Fitting a nanobody to a dinitrogenase iron-molybdenum cofactor protein

This site mixes acidic side chains, exposed backbone and hydrophobic patches. A binder has to replace the water around the polar groups with suitable partners while also covering the oily ones. The target is a dinitrogenase iron-molybdenum cofactor protein from Bacillota, possibly a single domain of it, and the binder is a nanobody. All structures and binding changes here are computed, not measured.

Target sequence: MMKIAVAAEGDKVSLHFGKCPEFRVFHVEGGKVQALETLRNPGDEPGAIPDFLAEHGVSVVIAGGMGPRAEKLLKDSGIQVVTGVLGPVEDIVKSYLEGSL

Starting nanobody: QVQLVESGGGLVQAGDSLRLACAASGIIFSLSSMGWFRQAPGKEREYIARIGYIGLRQYYADSVKGRYTISRDNAKNTAYLQMNSLKPEDTANYYCAARVPVRDGNTTYLEQYWGQGTQVTVSS

Structure prediction before any mutation:
């Protein structure tokens, strides 16, 4: 079971990892989405978002953009980071799982 | 019932050190993020430091970096704030905070609990 967290603004990938309202978390097994859940952005305290995602067992984070401090904290926690993507959350997750990101 | 009880505050002189303690009950302490905030009279509450429970990463506000150290003792359900080289500007009521995951349906968020505070006064 793998957890992919997408920084989300409505149905679209957010441009801003730290300011997005929520993270949509896709539970994936065998390349198939098995469940969805939501993590509400825990706020702007230093390290709060990366720690929250790591504590939740997230394996991959996808966002439009991310600052270098957040990226380092996520990578130090063993989380794969994907940035520079835009579009509908479900399309981006599908592309990631197909290996086309 | 969650309770956070701070202790160790007092009146000291500039350059002195103090160690604050925050004893927690009613939470699973080993799975909670612990933090310290302060509020001086007439000012907004200010974030000071936070310590996580996975990897024990420590974070500090720029105003106290290098002078304050946050730590935790999970066996005692207690978080600490070591404050060195105190300045009159550090005078404030210091609050312990705990952040605990809460699930509501398919959404998880962090709920924050506060202590009552302990006063630190630094005279010049």
């Amino acid at each position: 079971m793998m957890k992919i967290a997408v920084a989300a603004e409505g149905d679209k990938v957010s441009l801003h990892f730290g300011k997005c309202p929520e993270f949509r978390v896709f539970h994936v097994e065998g390349g198939k989405v098995q469940a969805l859940e939501t993590l509400r952005n825990p706020g702007d305290e230093p390290g709060a978002i990366p720690d929250f995602l790591a504590e939740h067992g997230v394996s991959v984070v996808i966002a439009g953009g991310m600052g270098p401090r957040a990226e380092k904290l996520l990578k130090d926690s063993g989380i794969q980071v994907v940035t520079g993507v835009l579009g509908p959350v479900e399309d981006i997750v599908k592309s990631y799982l197909e290996g086309s990101l | 019932q969650v309770q956070l009880v701070e202790s160790g505050g007092g009146l000291v002189q500039a350059g002195d050190s103090l160690r604050l303690a925050c004893a927690a009950s009613g939470i699973i302490f080993s799975l909670s993020s612990m933090g310290w905030f302060r509020q001086a009279p007439g000012k907004e509450r200010e974030y000071i430091a936070r310590i996580g429970y996975i990897g024990l990463r420590q974070y500090y506000a720029d105003s106290v970096k290098g002078r304050y150290t946050i730590s935790r003792d999970n066996a005692k359900n207690t978080a600490y704030l070591q404050m060195n080289s105190l300045k009159p500007e550090d005078t404030a009521n210091y609050y312990c905070a705990a952040r605990v995951p809460v699930r509501d349906g398919n959404t998880t968020y962090l709920e924050q609990y506060w202590g009552q505070g302990t006063q630190v006064t630094v005279s010049s």

Numbering runs sequentially along each chain and follows no antibody scheme. Every edit is on the binder, and each candidate is compared with the baseline, the best design so far.

1. Binder Ile54 in CDR2 touches target Glu55. In CDR3, Thr108 pairs with the backbone of target Thr38 and Arg40 and covers Leu39 and Phe52, while Tyr109 rests on Arg40. Does I54A+T108D+Y109L enhance affinity, reduce it or leave it alone? It is predicted to reduce it sharply, and no reliable bound structure emerges. A charge against the hydrophobic patch is a plausible cause, though the other edits may contribute.

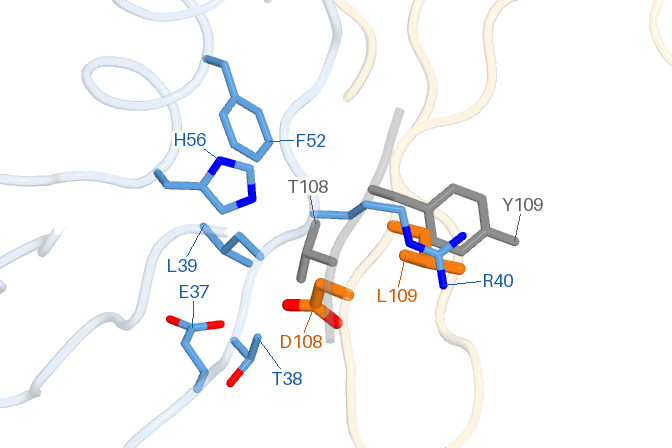
T108D and Y109L near target Leu39, Arg40 and Phe52, with old side chains gray, new ones orange and target residues blue. Each close-up shows one of several predicted models, with close polar atoms joined by dashes; only those that persist from model to model count as bonds in the text.

2. In CDR2, Tyr53 leans on target Glu55, and Tyr59 covers target Pro46, Gly47, Asp51 and Leu73, hydrogen-bonding to Asp51. Is binding lost with Y53H+Y59Q? No, it is predicted to hold, and the baseline stays. His53 hydrogen-bonds to target Glu55 and Gln59 to target Arg69, perhaps offsetting the lost ring contacts.

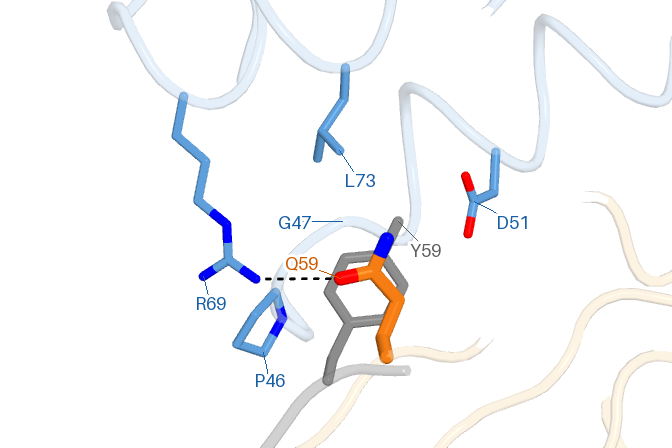
Y59Q with target Pro46, Gly47, Asp51, Arg69 and Leu73.

3. Binder Tyr53 meets target Glu55. In CDR3, Val102 has no lasting contact and Leu110 lies against target Pro42 and Phe52. Can I order Y53G+V102I+L110P without losing binding? Binding should hold steady in the model, so the baseline stands. Gly53 bonds to target Glu55 through its backbone, Ile102 stays clear, and Pro110 meets target Arg40 and Pro42. Exchanging one packing partner for another may cost little.

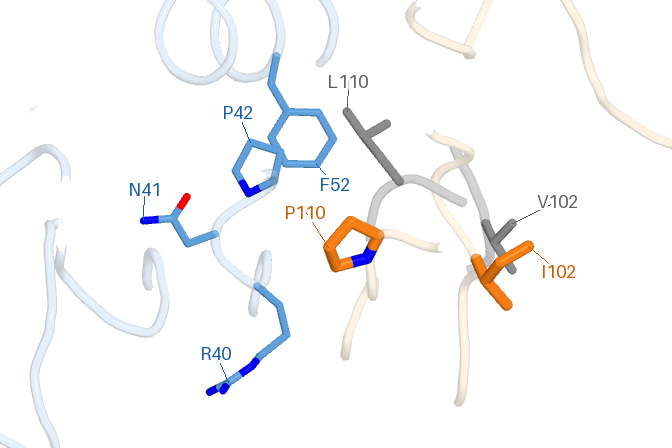
L110P and V102I with target Arg40, Pro42 and Phe52.

4. Would Y59E alone, removing the binder ring that spans target Pro46, Gly47, Asp51 and Leu73, be a gain or a loss? A predicted loss. Glu59 forms a salt bridge with target Arg69 but keeps only Gly47 of its old partners. The ion pair probably cannot repay the lost packing and an extra acid near target Asp51.

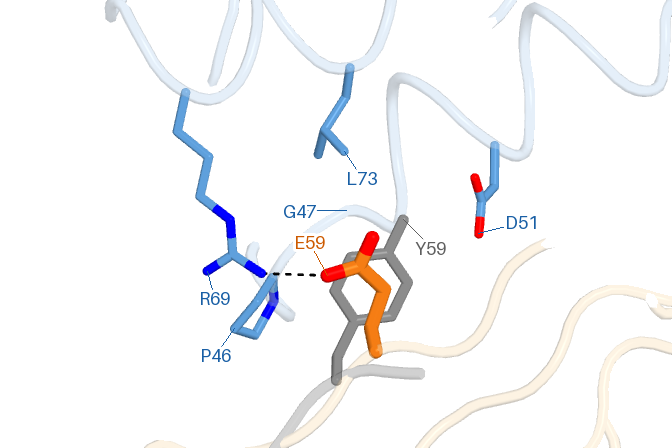
Y59E with target Gly47, Asp51, Arg69 and Leu73.

5. Arg50 in CDR2 forms salt bridges with target Glu45 and Asp51 and bonds to the backbone of Pro46 and Gly47, which binder Tyr59 also covers. Is R50T+Y59P a gain or a loss, in your view? Seemingly a heavy loss, with no dependable complex predicted. Both sets of side-chain contacts are given up together, and proline may also distort the binder's backbone.

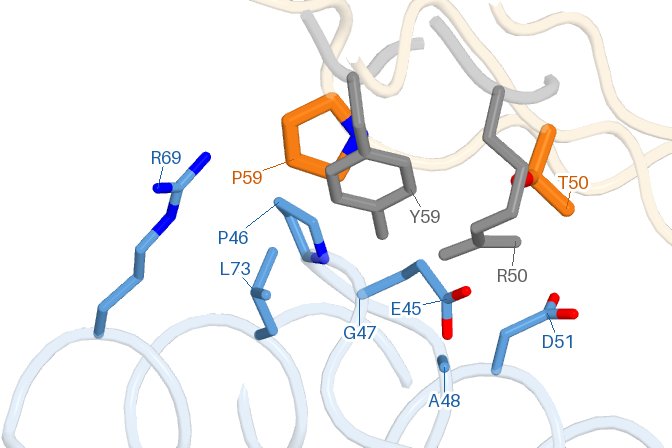
R50T and Y59P with target Glu45, Pro46, Gly47 and Asp51.

6. Gly52 in CDR2 has no regular contact with the target. Which way does binding move with G52S? Upward: predicted binding improves, and this candidate becomes the baseline. Ser52 only grazes target Asp51 and Glu55, which hardly explains the gain. It may fill a small gap or steady the loop.

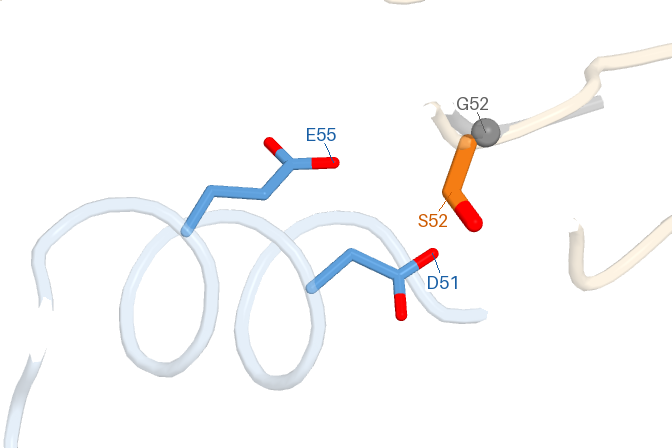
G52S beside target Asp51 and Glu55.

7. Binder Tyr53 now both touches and hydrogen-bonds to target Glu55, while Gln112 in CDR3 brushes target Glu45. How would you categorise Y53G+Q112K? As affinity-enhancing in the model, and both edits are carried forward. Gly53 keeps a backbone bond to target Glu55, and Lys112 gains a salt bridge with target Glu45. That pairing is an appealing explanation, but neither edit is tested alone.

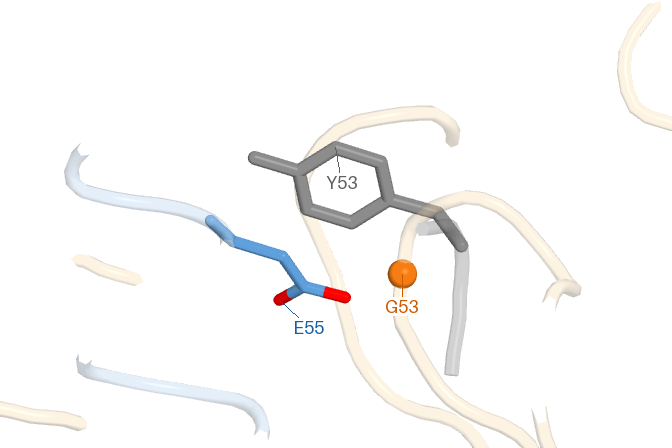
Y53G beside target Glu55.

8. Binder Arg50 and Tyr59 both hold target Pro46, Gly47 and Asp51, and Lys112 pairs with target Glu45. Is binding lost with R50E+Y59G+K112R? Yes, predicted binding falls steeply. Arg112 keeps the salt bridge, but Glu50 sets a like charge beside target Glu45 and Gly59 makes no stable contact. Binder Arg57 also loses its hydrogen bonds to target Leu73 and Ser77. Repulsion and lost packing probably add up.

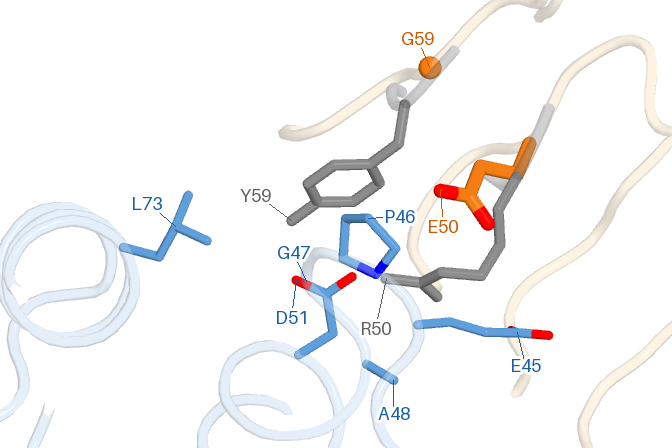
R50E and Y59G with target Glu45, Pro46, Asp51 and Leu73.

9. Binder Ser52 and Tyr59 both touch target Asp51, with Tyr59 extending to Pro46, Gly47 and Leu73, and Tyr109 rests on target Arg40. Is S52L+Y59R+Y109N safe to order? No, binding is expected to drop a long way. Leu52 meets target Asp51 and Glu55, and Asn109 still touches target Arg40. Arg59 pairs with target Asp51 but abandons the ring's other partners, and binder Arg57 leaves target Leu73. Crowding around Asp51 may be involved.

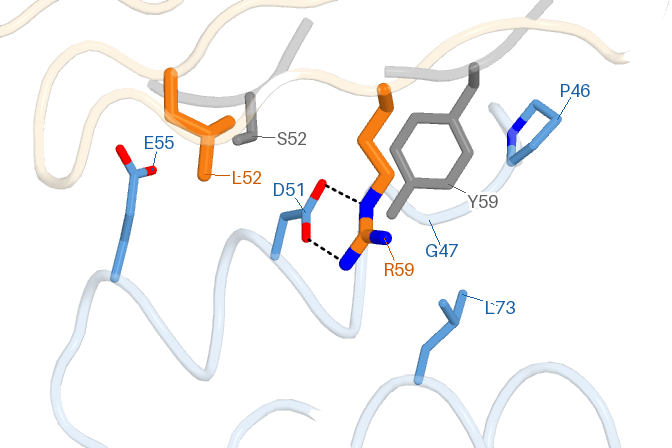
Y59R and S52L with target Asp51, Glu55 and Leu73.

10. Would S52R, replacing the binder's small serine against target Asp51, be a gain or a loss? A loss in the prediction, even though Arg52 forms salt bridges with target Asp51 and Glu55. Binder Arg57 loses its own bridge to Asp51 and its bond to target Leu73, and Gly53 loses its bond to Glu55. The long side chain seems to displace good contacts in making its own.

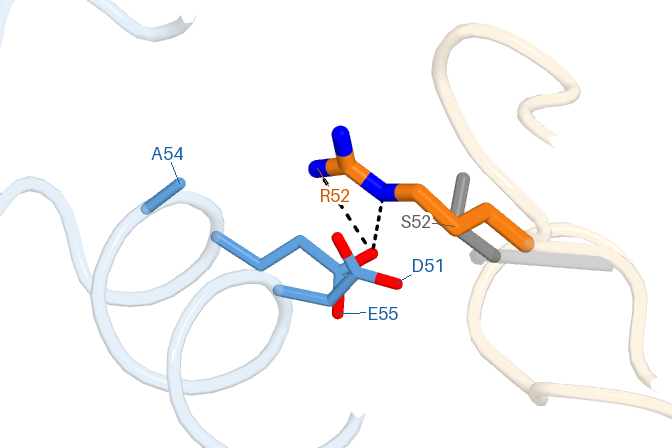
S52R with target Asp51, Ala54 and Glu55.

11. Binder Tyr59 spans target Pro46 and Leu73. In CDR3, Asn106 pairs backbones with target Thr38, which Thr107 also touches. What is your view of Y59T+N106Y+T107Y? It looks like a large predicted loss, without a trustworthy bound structure. Threonine may be too short to replace the ring, or the new tyrosines may disturb the backbone pairing.

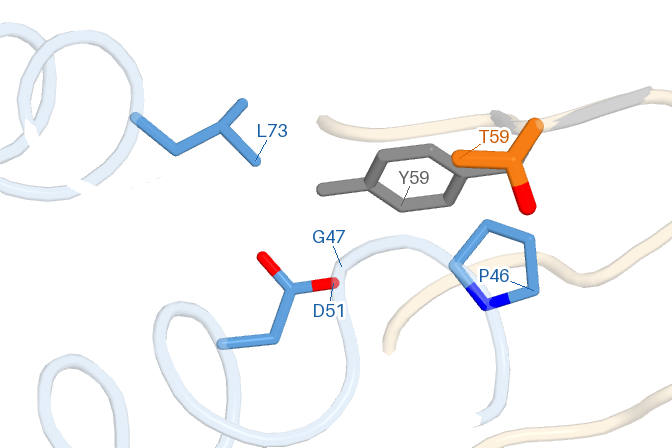
Y59T laid onto the baseline's pose, with target Pro46, Gly47, Asp51 and Leu73.

12. Binder Ser52 sits against target Asp51, and Thr108 against target Leu39 and Phe52. In which direction does S52Y+T108D take binding? Far downward in the model, which finds no convincing complex. Tyr52 may be too bulky. Both candidates carrying Asp108 fare badly, which suggests the patch dislikes an acid, though that edit never appears alone.

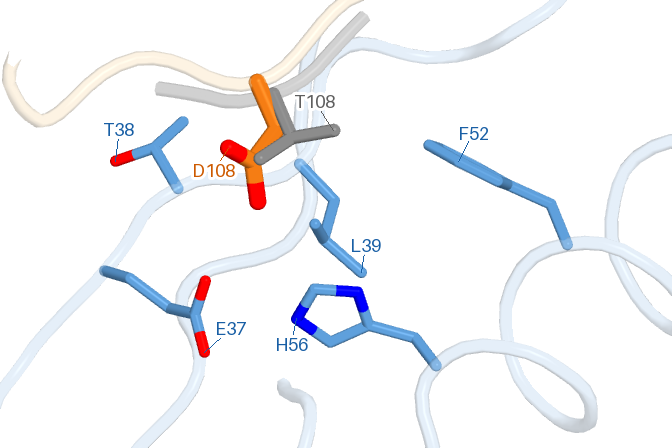
T108D laid onto the baseline's pose, with target Glu37, Leu39 and Phe52.

13. Binder Gly53 bonds through its backbone to target Glu55, and Leu110 covers target Pro42 and Phe52. Does G53F+L110Y enhance affinity, reduce it or neither? It greatly reduces predicted affinity. Yet Phe53 keeps the bond and adds packing on target Glu55, while Tyr110 keeps both partners. The contacts do not explain this result.

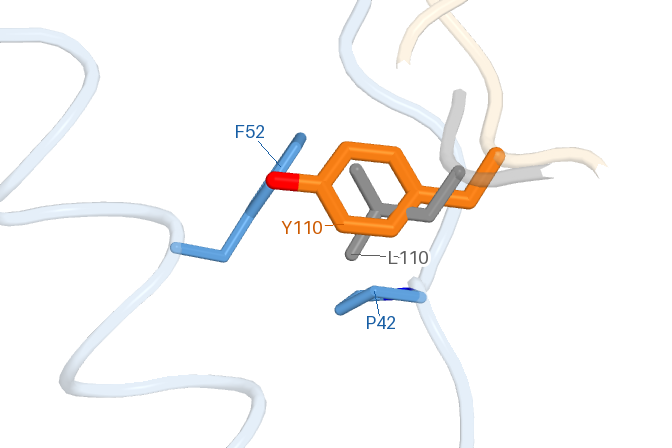
L110Y with target Pro42 and Phe52.

14. Gly55 in CDR2 has no lasting contact, Arg99 in CDR3 bonds to target Pro42 and Glu45, and Thr108 lies along the target's strand by Leu39 and Phe52. Is binding lost with G55L+R99D+T108I? No, a gain is predicted, and all three edits join the baseline. Leu55 packs against target Glu55 and bonds to it through its backbone, and Ser52 gains a hydrogen bond there. Ile108 keeps the backbone pairing and offers the patch a more hydrophobic surface. These changes may outweigh the like charge Asp99 puts near target Glu45, but individual contributions are unknown.

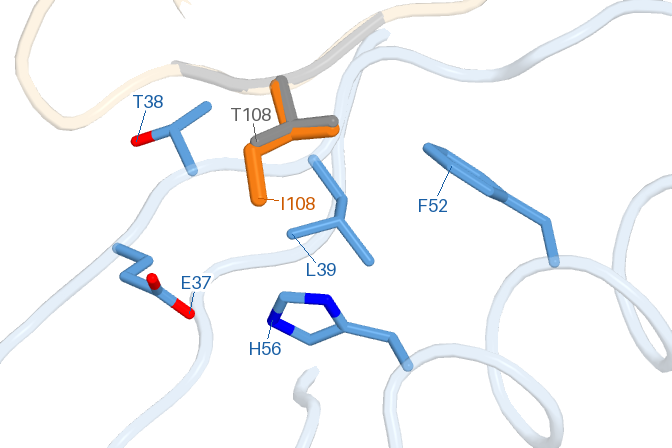
T108I with target Thr38, Leu39 and Phe52.

15. Leu56 in CDR2 only skims target Glu55. Can I order L56K without worrying about binding? Predicted binding stays level, so the baseline is unchanged. Lys56 is just as peripheral, probably too far out for its charge to matter.

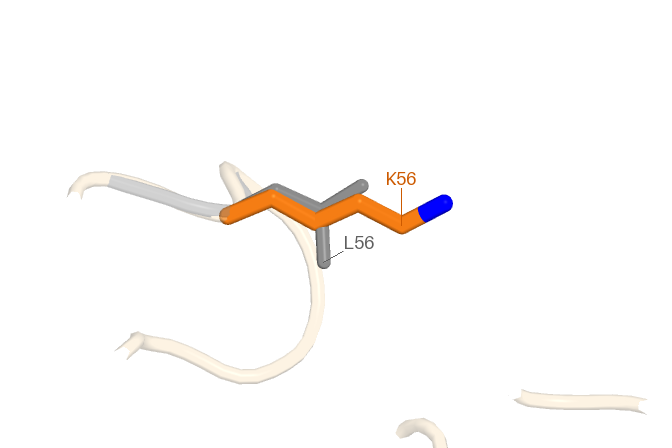
L56K, with no target residue near enough to be drawn.

16. Binder Arg50 touches target Glu45 and Ala48 and bonds to Pro46, Gly47 and Asp51. Ile108 and Leu110 flank target Phe52. Would R50Y+I108V+L110F be a gain or a loss? A large predicted loss. Tyr50 keeps the packing but none of the polar bonds, while Val108 and Phe110 keep their partners. The new rings may fit poorly, as with the earlier aromatic at binder position 110, but no edit can be singled out.

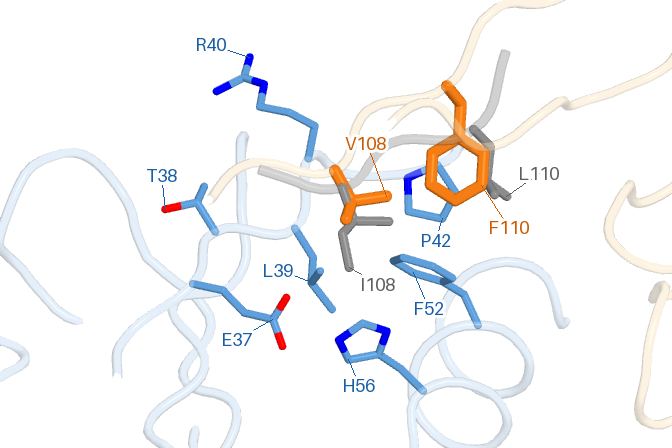
I108V and L110F with target Leu39, Pro42 and Phe52.

17. Is R50T alone, removing the binder's bonds to target Pro46, Gly47 and Asp51, a gain or a loss? Seemingly neither: the prediction is a wash, and the baseline stays. Thr50 makes only glancing contact with target Glu45 and Pro46, while binder Tyr47 gains packing on Glu45 and Leu55 on target Asp51. Arg50 thus looks dispensable here, so the earlier losses involving it may reflect the particular replacement, the accompanying edits or a different baseline.

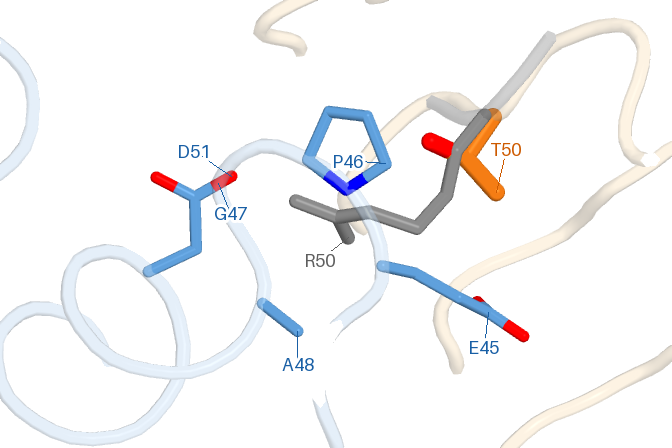
R50T with target Glu45, Pro46, Gly47 and Asp51.

The best design is candidate 14, carrying G52S+Y53G+G55L+R99D+T108I+Q112K. It is predicted to bind far better than the starting nanobody, with a confidently modelled interface.

Final nanobody: QVQLVESGGGLVQAGDSLRLACAASGIIFSLSSMGWFRQAPGKEREYIARISGILLRQYYADSVKGRYTISRDNAKNTAYLQMNSLKPEDTANYYCAADVPVRDGNTIYLEKYWGQGTQVTVSS

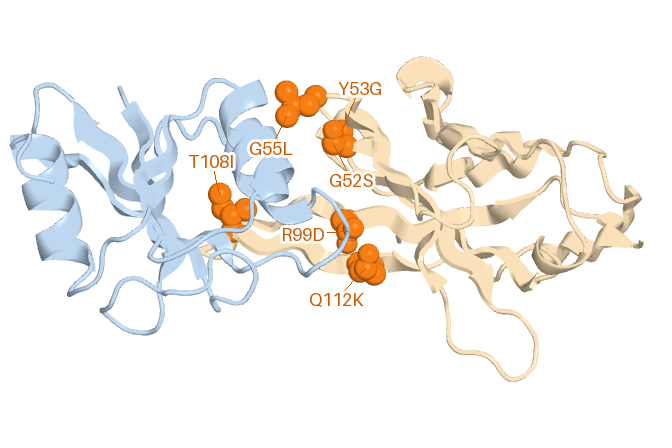
The final complex, with the target pale blue, the binder pale orange and side chains that differ from the start as orange spheres.

What does this target want from a binder? The predictions favor a CDR3 whose residues 106 and 108 pair with the backbone of target Thr38 and Arg40, with isoleucine at 108 and leucine at 110 covering the Leu39, Pro42 and Phe52 patch. They favor tyrosine at binder position 59, since no candidate replacing it improves, and a small serine at 52. The best design also sets Leu55 against target Glu55, Arg57 against target Asp51, Arg103 against target Glu37 and Lys112 against target Glu45, though none is tested alone. Binder position 56 tolerates lysine, and 50 tolerates threonine.

The predictions argue against bulk at binder position 52 and an acid at 59. On evidence from combined edits only, they also discourage acids at 50 and 108 and aromatic rings at 110. On this acidic surface, a new salt bridge can still be a poor trade when it costs existing contacts.